# Fitting an antibody Fv to a VbhA domain protein

A surface that mixes leucines and aromatic rings with glutamates, lysines and arginines poses a chemical problem: a binder has to cover the greasy groups without burying charges or backbone polar atoms unpartnered. Such is the site on our target, an antitoxin VbhA domain-containing protein from Cyanobacteriota.

Target sequence: MKISRPNAKNPTAEEIRELEKLKATIERATADGKVTRQELETIKALEWADGKISVQELELYRTLILEKIEKGELEYEW

Starting Fv: VH: QVQLQESGPGLVKPSQTLSLTCSFSGFSLSTSSVAVGWIRQPSGKGLEWLAHISRKDKTFYNPSLKSRLTISKDTSKNQVSLKITSVTAADTAVYFCARLRSPYDGLDSWGQGTLVTVSS VL: DIQMTQSTSSLSASVGDRVTITCRASQSIFMNLNWYQQKPGKAVKLLIYWASLLASGVPSRFSGSGSGTDYTLTISSLQQEDFATYFCQQTSSNSYTFGQGTKLEIK

Nothing here is measured; all structures and binding effects are computational predictions. Numbering is sequential along each chain, with binder residues marked VH or VL. Each step is compared with the current lead, initially the starting Fv, which cannot be placed reliably on the target.

## Step 1: VH R101K

VH R101K, in CDR-H3, is predicted to diminish binding. Lysine keeps the charge but gives up arginine's broad hydrogen-bonding group. Neither version has a dependable pose, so contacts cannot explain the difference, and the arginine stays.

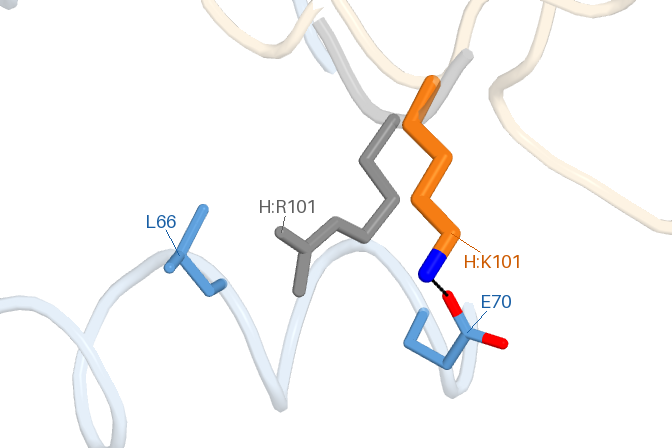
VH R101K, with the old side chain in gray, the new one in orange, and target L66 and E70 in blue. In every panel, a dashed line is a polar contact in that particular model; the text goes by what most predictions agree on, which may be fewer bonds.

## Step 2: VH S32G and S102D

Together, VH S32G in CDR-H1 and VH S102D in CDR-H3 underperform in silico. Glycine adds flexibility and aspartate adds negative charge. With the binding geometry still uncertain, I cannot blame either, and both serines remain.

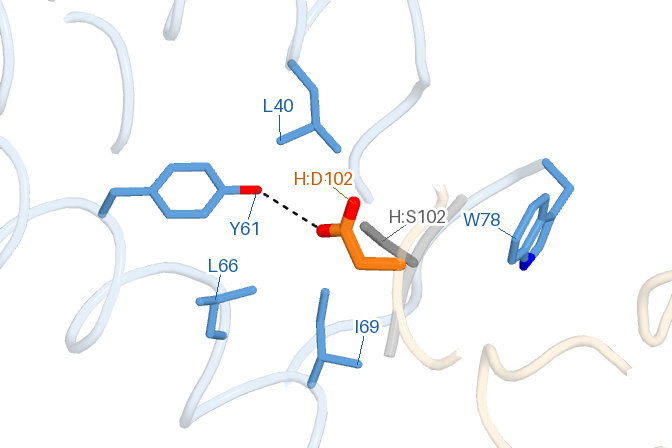
VH S102D with target L40, Y61, L66, I69 and W78.

## Step 3: VH H52V and F60L

The CDR-H2 pair VH H52V and F60L is expected to reduce affinity. Both replace rings with smaller aliphatic groups, but there is again no trustworthy complex to interpret. The starting Fv remains the current lead.

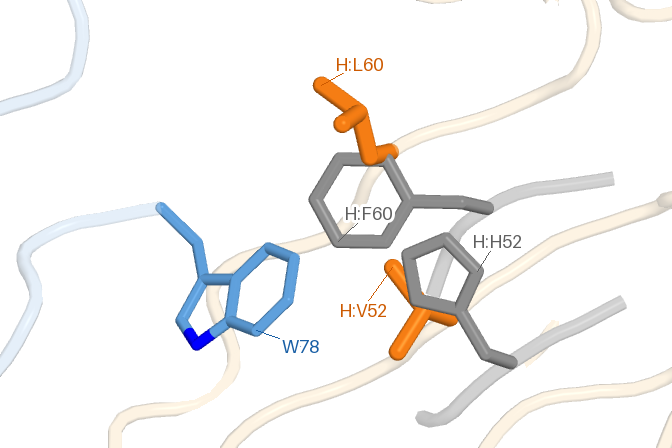
VH H52V and F60L with target W78.

## Step 4: VH F60W and D105N

Combining VH F60W in CDR-H2 with VH D105N in CDR-H3 is predicted to boost binding, and this variant becomes the current lead. A credible pose now appears. VH W60 rests against W78, the target's terminal residue, while VH N105 hydrogen-bonds to the backbone of target L66 and touches I69 in the same helix.

The indole offers more packing surface than phenylalanine, and the amide can donate a hydrogen bond where aspartate cannot. This step alone does not separate their contributions.

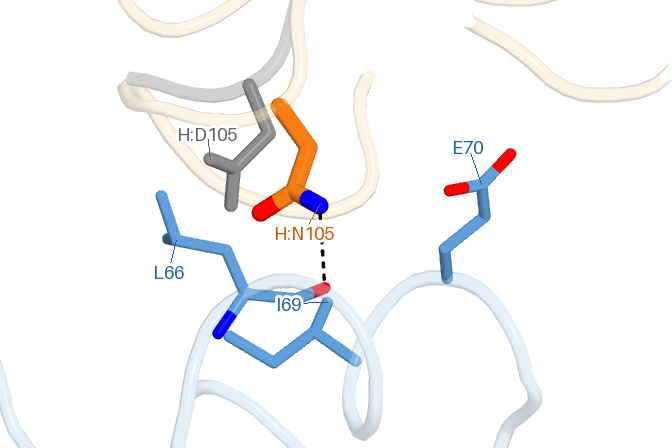
VH D105N with target L66, I69 and E70, the earlier binder superimposed on the variant's pose.

## Step 5: VH S54I

VH S54I, in CDR-H2, is predicted to be harmless but no real help. Either side chain lies against target W78. The VH S33 backbone gains a hydrogen bond to that tryptophan, while VL F30 loses contact with target K44. These changes may offset each other, and serine is retained.

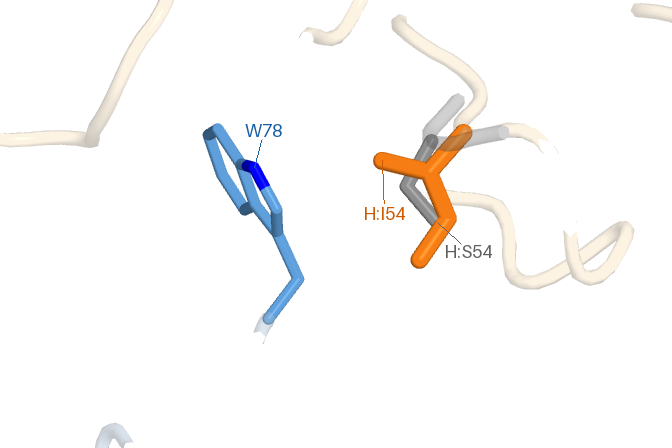
VH S54I with target W78.

## Step 6: VH Y104L

Expected affinity is about the same with VH Y104L in CDR-H3. Tyrosine contacts target L40 and Y76 and hydrogen-bonds to E41; leucine instead sits against target L40, Y61 and L66. VH R101 also loses its packing against target I69. The new hydrophobic contacts seem to compensate, suggesting that the ring is dispensable, though the current lead keeps it.

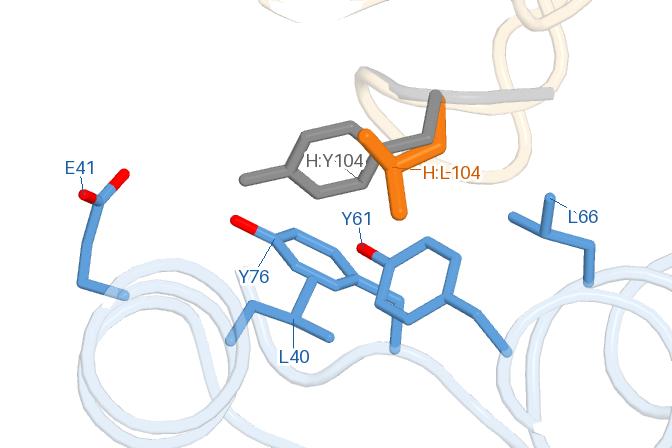
VH Y104L with target L40, E41, Y61, L66 and Y76.

## Step 7: VH S33W

The CDR-H1 variant VH S33W outperforms the current lead in silico and replaces it. Serine contacts only target E75, whereas tryptophan spans E75 and E77, and its backbone hydrogen-bonds to target W78. The broad ring plausibly suits the aliphatic stems of these strand glutamates.

Other shifts may contribute. VH R101 bonds to the target I69 backbone, VH Y104 reaches target L66 and VL S67 meets target I3, while VL F30 and VL Y49 release target K44 and L66, respectively.

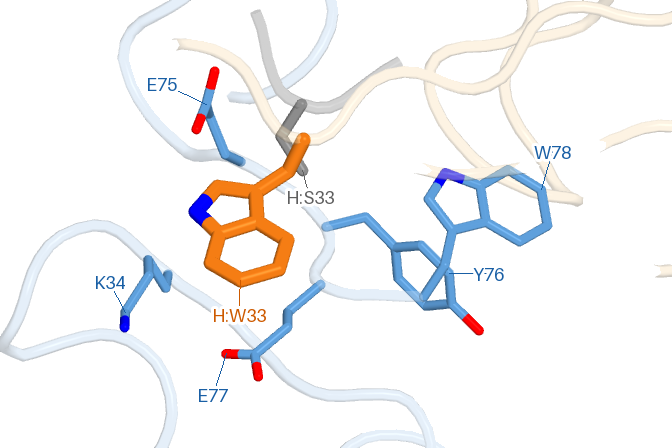
VH S33W with target K34, E75, Y76, E77 and W78.

## Step 8: VH N105D

Restoring aspartate in CDR-H3 with VH N105D is predicted to be severely harmful. Asparagine holds the target L66 backbone and touches I69; with aspartate, the Fv has no reliable placement, even with VH W60 present. The two side chains are nearly the same shape, so I infer that this spot needs a hydrogen-bond donor, rejects negative charge, or both. Asparagine stays.

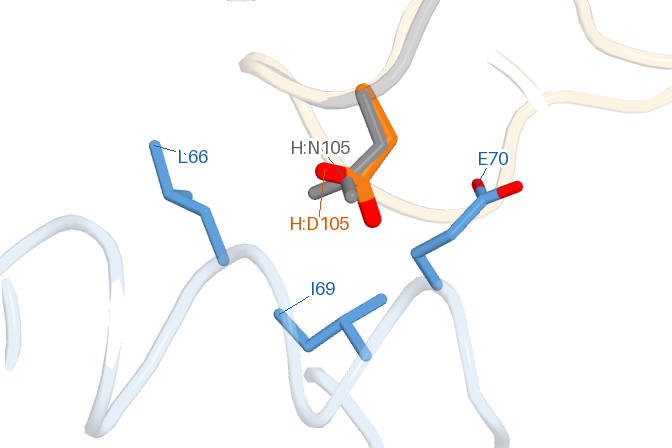
VH N105D overlaid on the current lead's pose, with target L66, I69 and E70.

## Step 9: VL F30Q

VL F30Q, in CDR-L1, leaves predicted binding essentially unchanged and is not adopted. Phenylalanine touches target M1 and W48, and glutamine keeps only M1. That aromatic contact with target W48 apparently contributes little.

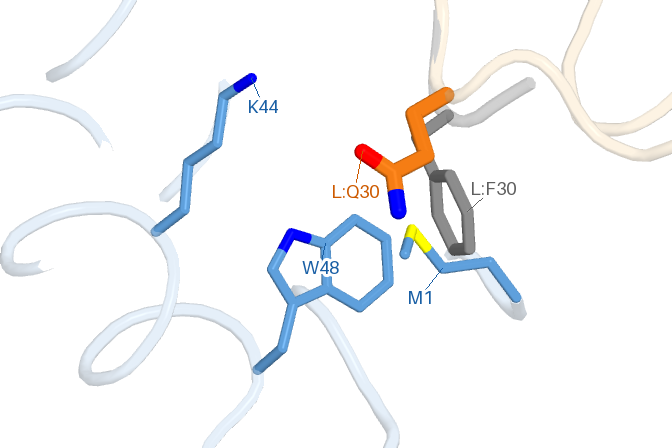
VL F30Q with target M1, K44 and W48.

## Step 10: VH S32N and N105D

With VH S32N in CDR-H1 and VH N105D in CDR-H3, the Fv is expected to be a much weaker binder, and neither is kept. VH S32 only grazes target E75, whereas VH N105 bonds to the target helix. The variant's pose is uncertain. Since aspartate alone does comparable damage, we learn little about VH S32N.

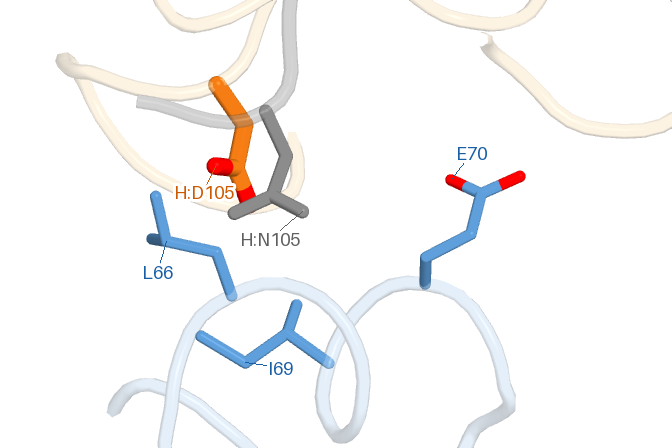
VH N105D with target L66, I69 and E70, the double variant laid onto the current lead's pose.

## Step 11: VH Y104W

Enlarging the CDR-H3 ring through VH Y104W is predicted to diminish binding. Tyrosine now lies against target L40 and L66; tryptophan keeps L40 but exchanges L66 for Y76, and VH W33 loses its packing with target E75. Given that leucine is tolerated, extra bulk may be unsettling the fit. Tyrosine remains.

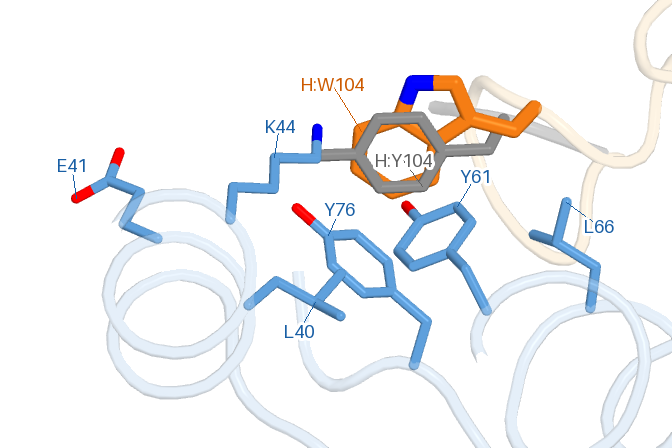
VH Y104W with target L40, E41, K44, Y61, L66 and Y76.

## Step 12: VL L53I

VL L53I, in CDR-L2, is expected to enhance affinity and is carried forward. Both isomers contact target R62 and L66, but isoleucine adds E67. Framework residue VL Y49 regains target L66 and hydrogen-bonds to E70, and VH S102 meets target I69, although VH R101 loses its bonds to the target backbone at I69 and E70. Branching closer to the main chain may seat VL better along this helix.

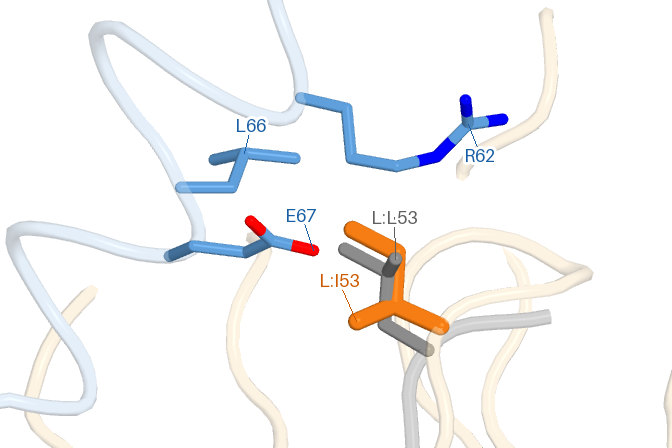
VL L53I with target R62, L66 and E67.

## Step 13: VH N105I and VL Y49H

Pairing VH N105I in CDR-H3 with framework substitution VL Y49H underperforms badly in silico, so the current lead stands. Isoleucine lacks the amide that VH N105 offers the target L66 backbone, and histidine may fall short of tyrosine's contacts with target L66 and E70. No convincing pose remains, and either substitution could be responsible.

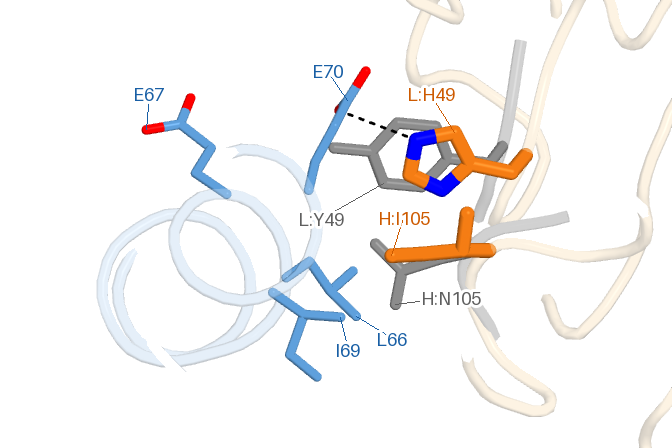
VH N105I and VL Y49H overlaid on the current lead's pose, with target L66, E67, I69 and E70.

## Step 14: VH S54T and N105D

VH S54T in CDR-H2, alongside VH N105D in CDR-H3, is expected to reduce affinity sharply and is set aside. In the current lead, VH S54 touches target W78 and VH N105 engages target L66 and I69; the variant cannot be positioned reliably. Aspartate is again the likely cause, masking any effect of threonine.

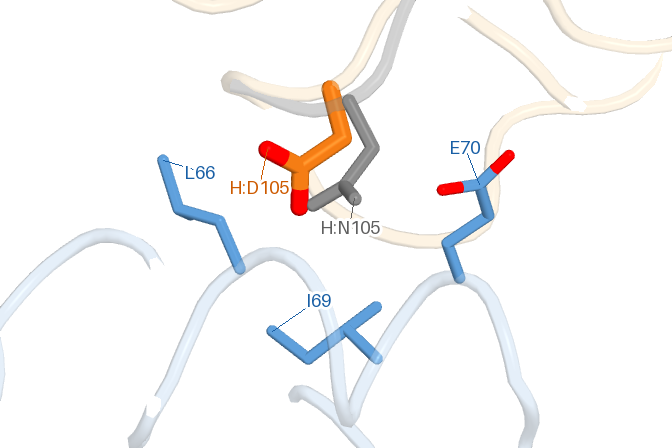
VH N105D beside target L66, I69 and E70, with the variant superimposed on the current lead's pose.

## Step 15: VH Y104D and VL A55R

VH Y104D in CDR-H3 and VL A55R in CDR-L2 are jointly predicted to be helpful, and both are kept. Where tyrosine contacts target L40 and L66, aspartate retains L66, forms a salt bridge with K44 and hydrogen-bonds to Y61. VL residue 55 merely brushes target E70, before and after.

VH R101 recovers its bonds to the target I69 and E70 backbone, and VL M31 meets target W48. Meanwhile VH S102 leaves target I69, and VL S52 loses its bond to target R62. The aspartate's polar partners offer an attractive explanation, but neither substitution is tested alone.

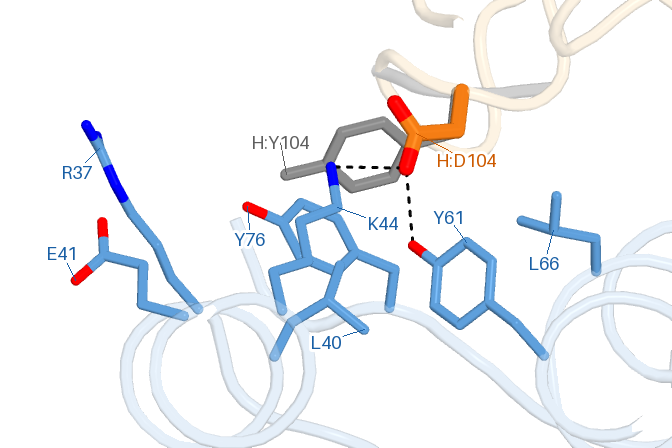
VH Y104D with target R37, L40, E41, K44, Y61, L66 and Y76.

## The resulting Fv

The best design overall carries VH S33W, F60W, Y104D and D105N with VL L53I and A55R. It has a confidently modelled interface and is expected to be a far stronger binder than the start.

Final Fv: VH: QVQLQESGPGLVKPSQTLSLTCSFSGFSLSTSWVAVGWIRQPSGKGLEWLAHISRKDKTWYNPSLKSRLTISKDTSKNQVSLKITSVTAADTAVYFCARLRSPDNGLDSWGQGTLVTVSS VL: DIQMTQSTSSLSASVGDRVTITCRASQSIFMNLNWYQQKPGKAVKLLIYWASILRSGVPSRFSGSGSGTDYTLTISSLQQEDFATYFCQQTSSNSYTFGQGTKLEIK

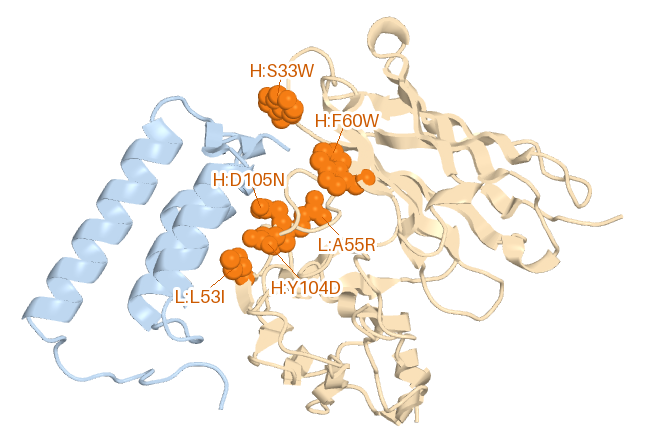
The whole final complex, with the target pale blue, the binder pale orange and side chains that differ from the start as orange spheres.

## What this target wants

Along the target helix bearing L66, I69 and E70, the predictions favor hydrogen-bond donors surrounded by hydrophobic packing. The clearest preference is a neutral amide at VH 105. VH R101 also bonds to the target backbone, while VL Y49, W50 and I53 cover target L66.

At the target's terminal strand, they favor broad aromatic surfaces. VH W33 lies against target E77, and VH W60 joins VH H52, L100 and P103 around target W78. At VH 104, aspartate facing target K44 and Y61 is favored, at least alongside VL R55.

Above all, the predictions argue against aspartate at VH 105, and against isoleucine there combined with histidine at VL 49. Tryptophan at VH 104 is a lesser liability, while the single substitutions tried at VH 54 and VL 30 make little difference.